A nanobody against a helical patch on a UPF0147 protein

A tyrosine sits on the helical surface of a UPF0147 family protein from Methanobrevibacter sp., in a patch it shares with an isoleucine, a leucine and several acidic side chains. That patch is the site for a nanobody that is mutated step by step, with each variant compared against the best design so far, called the parent. All structures and changes in binding are computed, and none has been checked by experiment.

The target: MSSQIDEVCEILDYIADNNTVPRNIREAAGDSSNLLKDEEQDQSIKISTVLGKLDEISNDPNIPVHARTLIWEVLSKLESI

The starting nanobody: QVQLQESGGGLVQAGGSLRVSCAASGRTEDILATAWFRQAPGKEREFLAAMWVYGSKHYGDSVRGRFTISRDYAKNSVDLQLDGLRPEDTAVYYCAAMEGFGDVSDPESYDYWGQGTQVTVSS

This is the structural model for those sequences.
């Protein structure tokens, strides 16, 4: 479980630092990674919040294919938790 | 389209080390994973190691602990450090890259392949 969250955060951090990805998507990825790492909040609430945010940006018409592919993998991994 | 070029192969004594490198050029922004395979004459292609673009690494069972995959950011390459080499490691070593999420150990997952670099380990 925590190793799956760790991998999700690695993917999100990669998106957040990838200058080929639009700023709004990079910021959503970074915010999501930071939230998942926040040990003060309930894990189910953190995951639900991140799922909603990432689902919304995965439908952004300006999202590059490589970013959408990564976000869909993040969604899939989080949903399996 | 993507081009992959391996380098660093050669002849080495048993117990020795080599580093093989995979340089990618062309439209590389969609590559999600890079992997190393090897093939000895008369044998099937064997998975050695893979690295996801975000850093996660995977190793084949036969090479775990002896081979190390890493990214060289200065050369923009994915390297495989081959330590503790044995004559059984003699093979052509291939670099491969895939654009999607697939089984990293399955050669059919990979969209691009290099021409290979020969590694020969003498006893």
């Amino acid at each position: 479980m925590s190793s799956q969250i760790d991998e999700v955060c690695e993917i999100l951090d990669y998106i957040a630092d990838n200058n080929t990805v639009p700023r709004n998507i990079r910021e959503a990825a970074g915010d999501s990674s930071n939230l998942l790492k926040d040990e003060e909040q309930d894990q189910s609430i953190k995951i639900s919040t991140v799922l909603g945010k990432l689902d919304e940006i995965s439908n952004d018409p300006n999202i590059p294919v490589h970013a959408r592919t990564l976000i869909w993998e993040v969604l899939s991994k989080l949903e399996s938790i | 389209q993507v081009q992959l070029q391996e380098s660093g192969g050669g002849l080495v004594q048993a117990g020795g080390s080599l580093r093989v490198s995979c340089a990618a050029s062309g439209r590389t922004e969609d590559i999600l994973a890079t992997a190393w395979f090897r093939q000895a004459p008369g044998k099937e292609r064997e998975f050695l190691a893979a690295m996801w673009v975000y850093g996660s690494k995977h190793y084949g069972d036969s090479v775990r602990g002896r081979f190390t995959i890493s990214r060289d950011y200065a050369k923009n390459s994915v390297d495989l450090q081959l330590d503790g080499l044995r004559p059984e490691d003699t093979a052509v070593y291939y670099c491969a890259a895939m654009e999607g999420f697939g089984d990293v150990s399955d050669p059919e997952s990979y969209d691009y392949w290099g021409q290979g670099t020969q590694v020969t380990v003498s006893s």

Numbering runs sequentially along each chain and follows no antibody scheme. At the start, the binder's CDR2 places V53 against the tyrosine, target Y14. Binder Y54 hydrogen-bonds to target E7 and lies against E7, E10, I11, Y14 and L70. Binder L32 in CDR1 and F101 in CDR3 cover target T69 and L70, with F101 also reaching E73. Mutations below always refer to the binder.

In the Y54->F/F101->K variant, predicted binding is far weaker than in the parent. The model cannot place the binder reliably, so there are no new contacts to read. Position 54 loses its hydroxyl while a flexible, charged chain replaces the ring over target L70, and either change could be responsible.

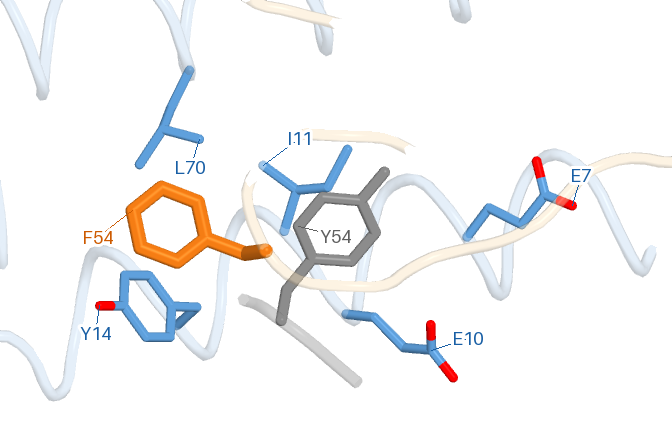
Y54->F near target E7, E10, I11, Y14 and L70, with the old side chain in gray, the new one in orange and target residues in blue, as in all close-ups. Only one of the repeated predictions is pictured each time, with dashes for its possible hydrogen bonds; the text goes by what most predictions agree on, which may be fewer bonds.

Introduced into this binder, E29->D is predicted to be roughly neutral. This CDR1 glutamate only grazes target H66, and the shorter aspartate grazes H66 and T20. Side-chain length seems to matter little at this edge, and the parent stays.

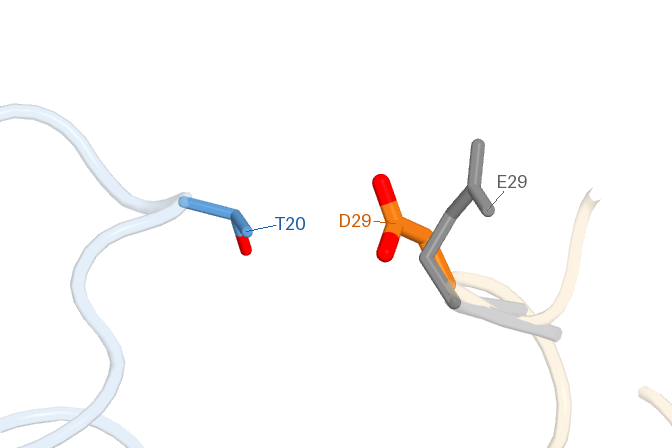
E29->D beside target T20.

Per the model, Y54->G/S56->R severely impairs recognition of the target. No dependable binding arrangement emerges. Glycine removes the whole ring that lay among target I11, Y14 and L70, a plausible cause, though the pair cannot show what arginine does alone at nearby position 56.

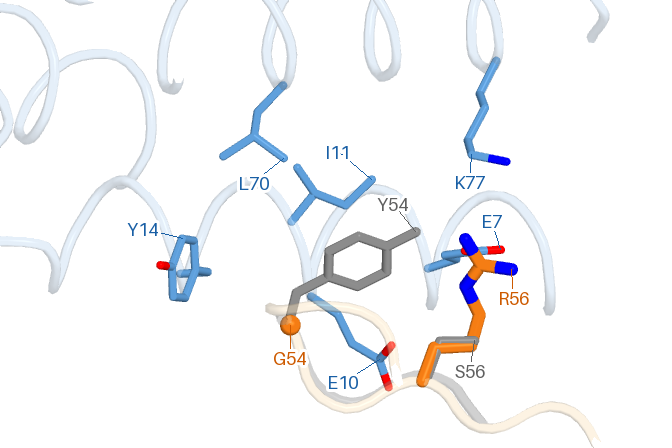
Y54->G/S56->R laid onto the parent's pose, with target E7, E10, I11, Y14, L70 and K77.

D30->N has almost no effect on modelled binding. Aspartate and asparagine both just brush target H66 from CDR1, so the negative charge appears dispensable here. The mutation is not kept.

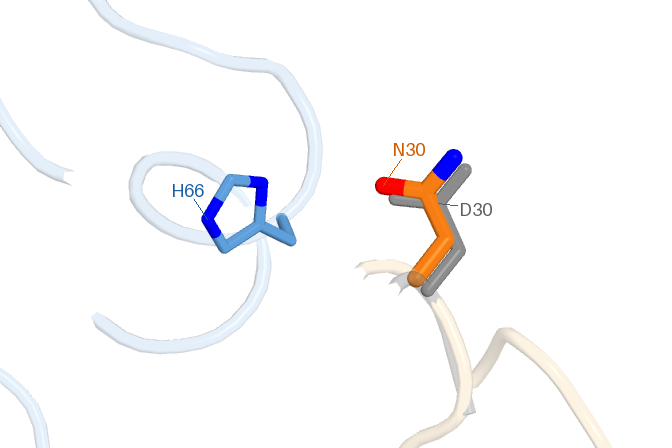
D30->N beside target H66.

With D30->E, the computed binding is about as strong as in the parent. The longer acid skims target V65 as well as H66 but gains no firm hold, and the starting design remains the parent.

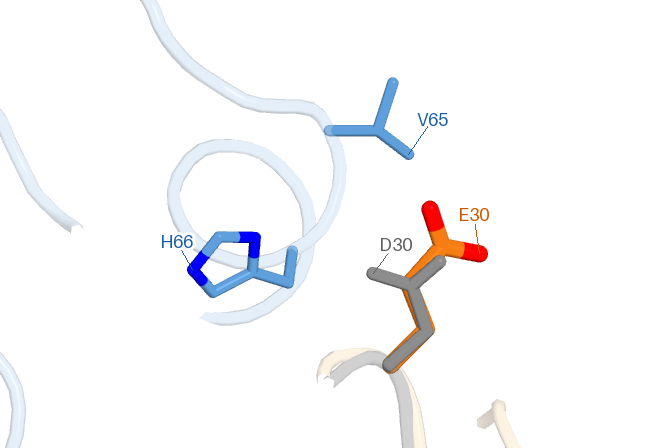
D30->E with target V65 and H66.

S56->R on its own is a large predicted improvement. The CDR2 serine scarcely reaches target E7 and E10, whereas arginine lies along E7 and forms salt bridges with both. These glutamates are about a helical turn apart, well spaced to share a long, positively charged side chain. The result also points to the loss of Y54 as the trouble in the earlier pairing with glycine. This variant becomes the parent.

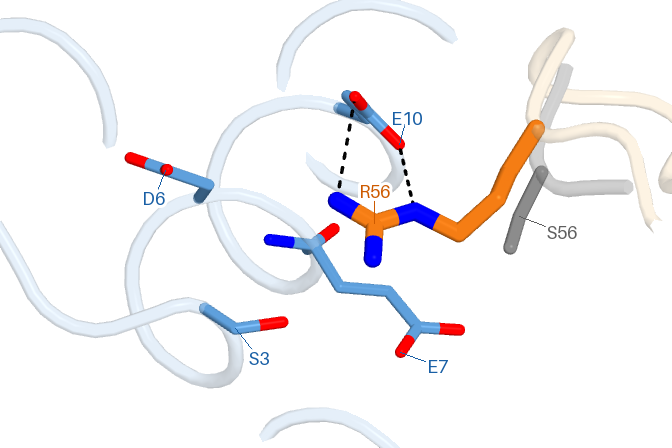
S56->R with target S3, D6, E7 and E10.

The model suggests that E29->Q/V53->L greatly impairs recognition. It finds no convincing placement for the binder. Position 29 had only a glancing contact with target H66, so crowding of target Y14 by the larger leucine is the likelier explanation, but neither mutation is tested alone.

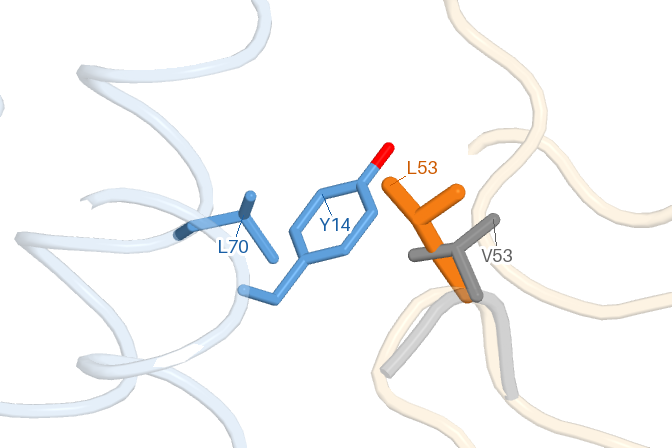
V53->L laid onto the parent's pose, with target Y14 and L70.

When introduced together, L32->I/F101->L sharply reduce predicted binding. In this parent, binder L32 only brushes target T69 and L70, and isoleucine settles against T69. Leucine at 101 keeps target T69 and E73 but loses L70, which binder Y54 now touches. Giving up the broad aromatic face may be the cost, although the two mutations cannot be separated.

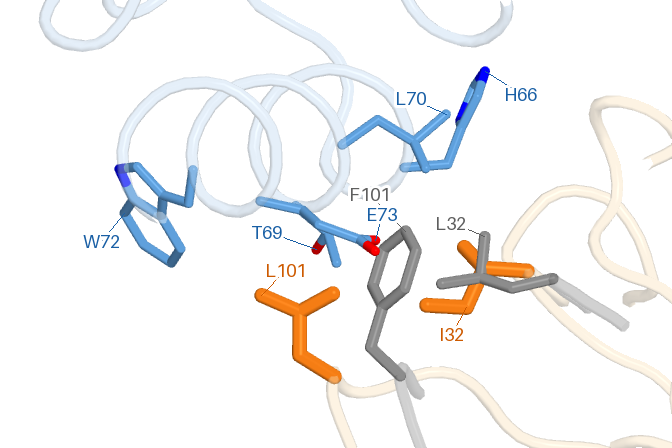
L32->I/F101->L with target H66, T69, L70, W72 and E73.

In the Y54->F variant, binding is expected to be far weaker than in the parent. Phenylalanine still meets target E10, I11 and Y14 and picks up L70, while binder L32 settles against target T69. However, the hydrogen bond and the packing with target E7 both disappear. Since only a hydroxyl is removed, that link to E7 appears to be worth more than the added packing.

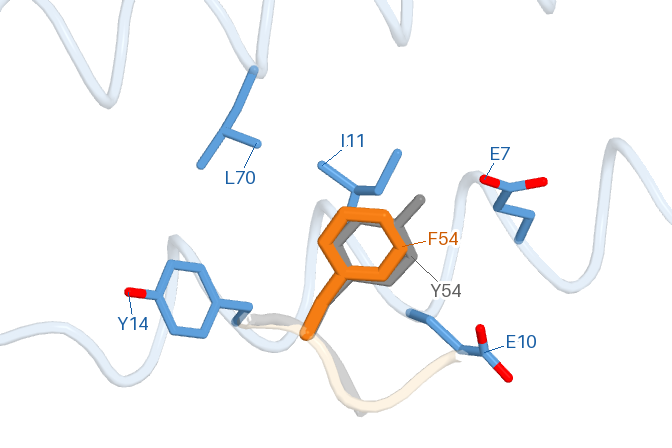
Y54->F among target E7, E10, I11, Y14 and L70.

F101->W comes out as a roughly neutral change in the prediction. Tryptophan retains target L70 and E73, gives up T69 and reaches I11 and K77. Binder L32 covers target T69, and binder D30 gains a hydrogen bond to target H66. There seems to be room for a larger aromatic, but the extra contacts bring no clear benefit, so phenylalanine stays.

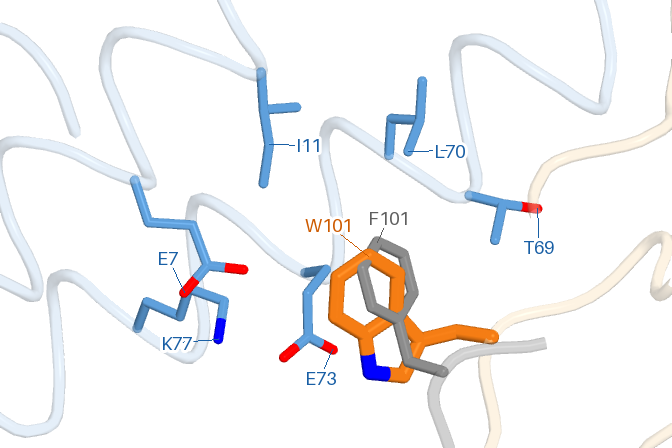
F101->W with target E7, I11, T69, L70, E73 and K77.

Per the model, R56->H impairs recognition of the target. Histidine still rests against target E7 and hydrogen-bonds to E10, but the salt bridges are gone. Shorter and mostly uncharged at neutral pH, it is probably only a partial substitute for arginine.

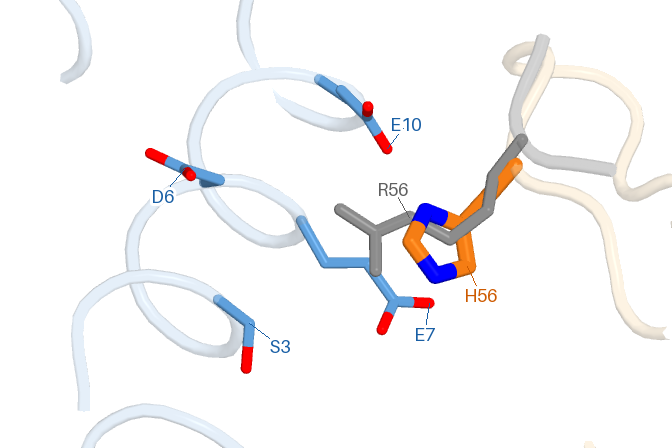
R56->H with target S3, D6, E7 and E10.

R56->L weakens modelled binding by a large margin. Leucine keeps the contact with target E7 but offers the glutamates neither a charge nor a hydrogen bond. The order of arginine, histidine and leucine suggests that polar pairing matters more here than bulk, and R56 is retained.

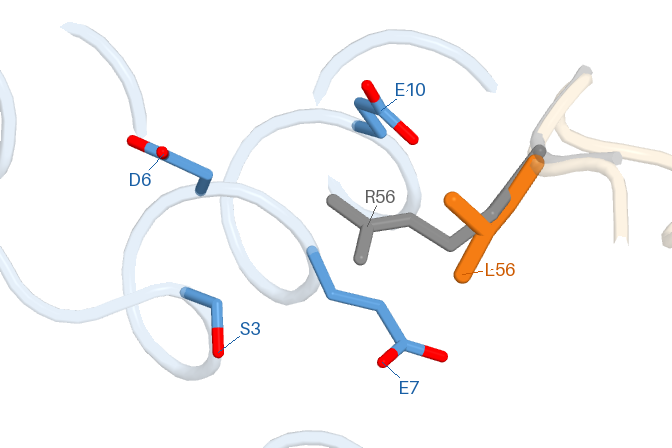
R56->L with target S3, D6, E7 and E10.

For D30->S/F101->H, the predicted hold on the target is far weaker than the parent's. Serine brushes target H66 much as aspartate did. Histidine keeps only target E73, leaving T69 to binder L32 and L70 to binder Y54. The visible loss is at position 101, though this pair alone cannot apportion the effect.

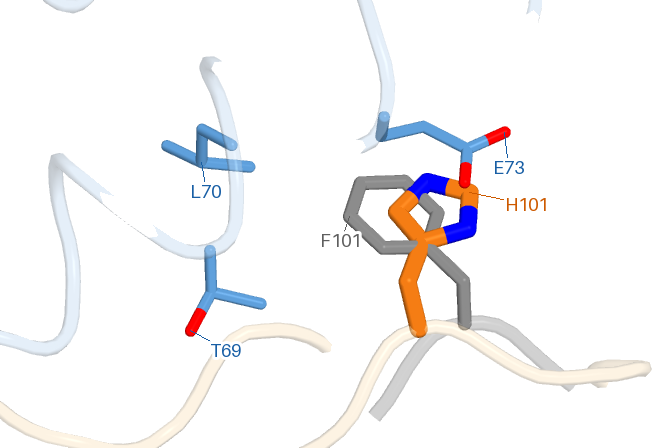
F101->H from the double variant, with target T69, L70 and E73.

Introduced alone, F101->H is a predicted setback, though a smaller one. Histidine again touches only target E73, with binder L32 and Y54 taking up target T69 and L70. A smaller, more polar ring probably covers this surface poorly. Here binder D30 hydrogen-bonds to target H66, which may explain why the version with serine fares worse. The parent is unchanged.

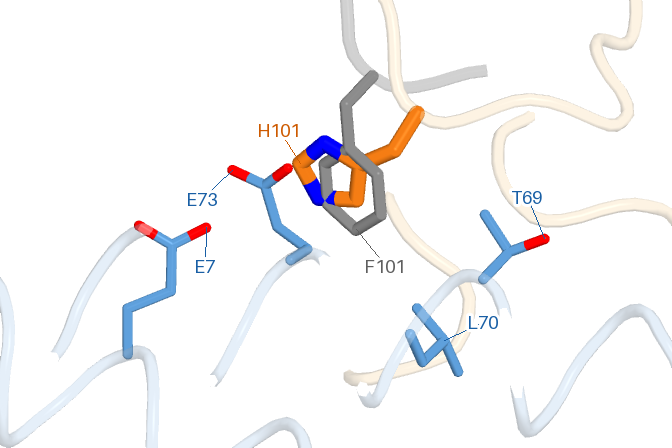
F101->H with target E7, T69, L70 and E73.

According to the model, G100->A/S109->N enhances recognition. Neither CDR3 position makes steady contact with the target before or after, so the contacts do not explain the gain. Alanine might restrain the loop next to binder F101, but that is a guess, and neither mutation can take the credit alone. Both are carried into the new parent.

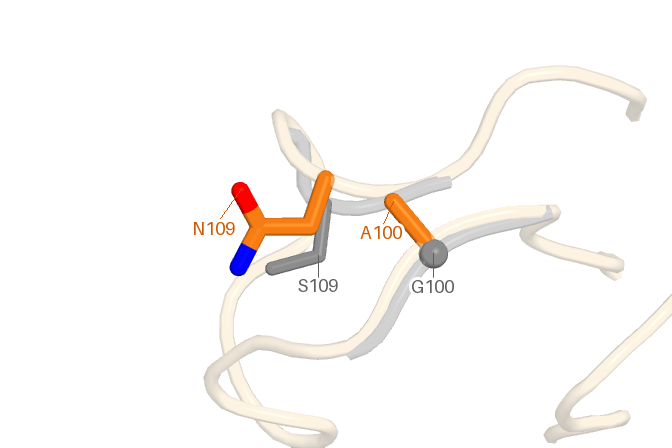
G100->A/S109->N, with no target residue close enough to be drawn.

V53->F greatly impairs computed binding. Valine sat against target Y14, and with phenylalanine the model no longer settles on a trustworthy complex. The space beside Y14 may be too tight for a ring, a reading that also fits the earlier variant containing leucine.

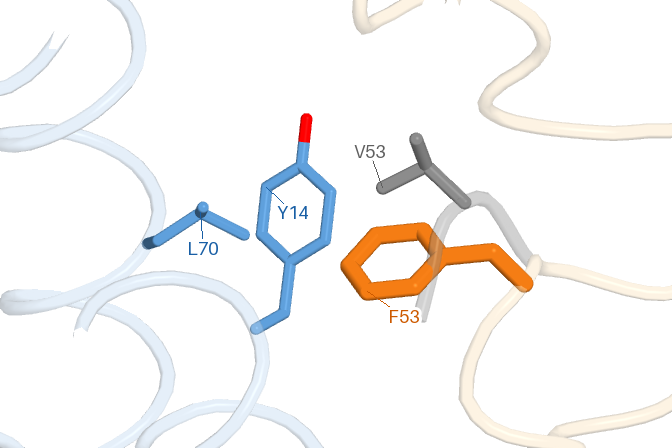
V53->F near target Y14 and L70.

In the V53->Y/Y54->R variant, predicted binding is far weaker than in the parent. The binder's placement is again uncertain. Position 53 grows beside target Y14, while position 54 trades the ring and hydroxyl that engaged target E7, E10, I11 and Y14 for a charged chain. Either could be enough, and neither is kept.

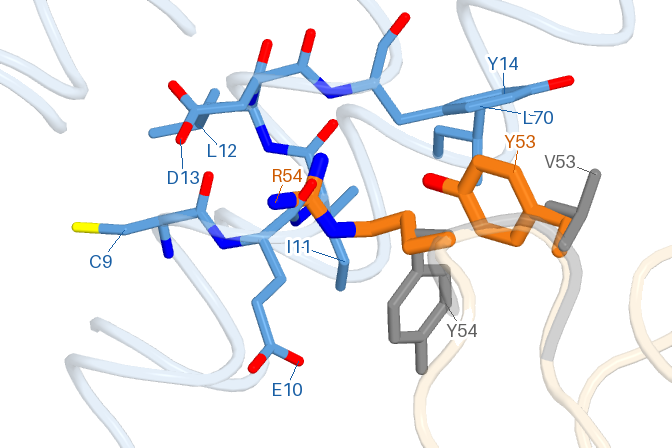
V53->Y/Y54->R laid onto the parent's pose, with target residues C9 through Y14 and L70.

The best design overall carries S56->R/G100->A/S109->N. It is predicted to bind far better than the starting nanobody, and its interface is modelled with confidence.

Its sequence: QVQLQESGGGLVQAGGSLRVSCAASGRTEDILATAWFRQAPGKEREFLAAMWVYGRKHYGDSVRGRFTISRDYAKNSVDLQLDGLRPEDTAVYYCAAMEAFGDVSDPENYDYWGQGTQVTVSS

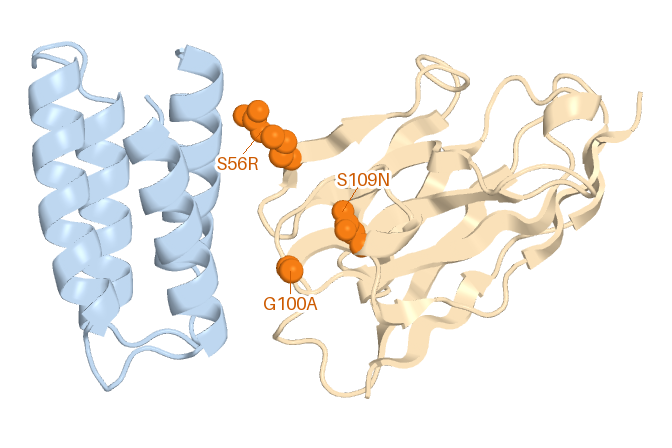
The whole final complex, with the target in pale blue, the binder in pale orange and the side chains that differ from the start as orange spheres.

For this target, the predictions favor a CDR2 that combines a close fit with polar pairing. Binder position 53 does best with the compact valine against target Y14. Position 54 calls for tyrosine, with its ring against target I11 and Y14 and its hydroxyl available to E7. Position 56 favors arginine, long and positive enough to bridge target E7 and E10. In CDR3, position 101 prefers a large aromatic, phenylalanine or tryptophan, over target L70 and E73, with binder L32 alongside on L70. The A100/N109 pair is favored for reasons the contacts leave open, and binder positions 29 and 30 accept conservative swaps without gain. The predictions argue against enlarging position 53, removing the hydroxyl or ring at 54, giving up the charge at 56, and putting a smaller or more polar side chain at 101.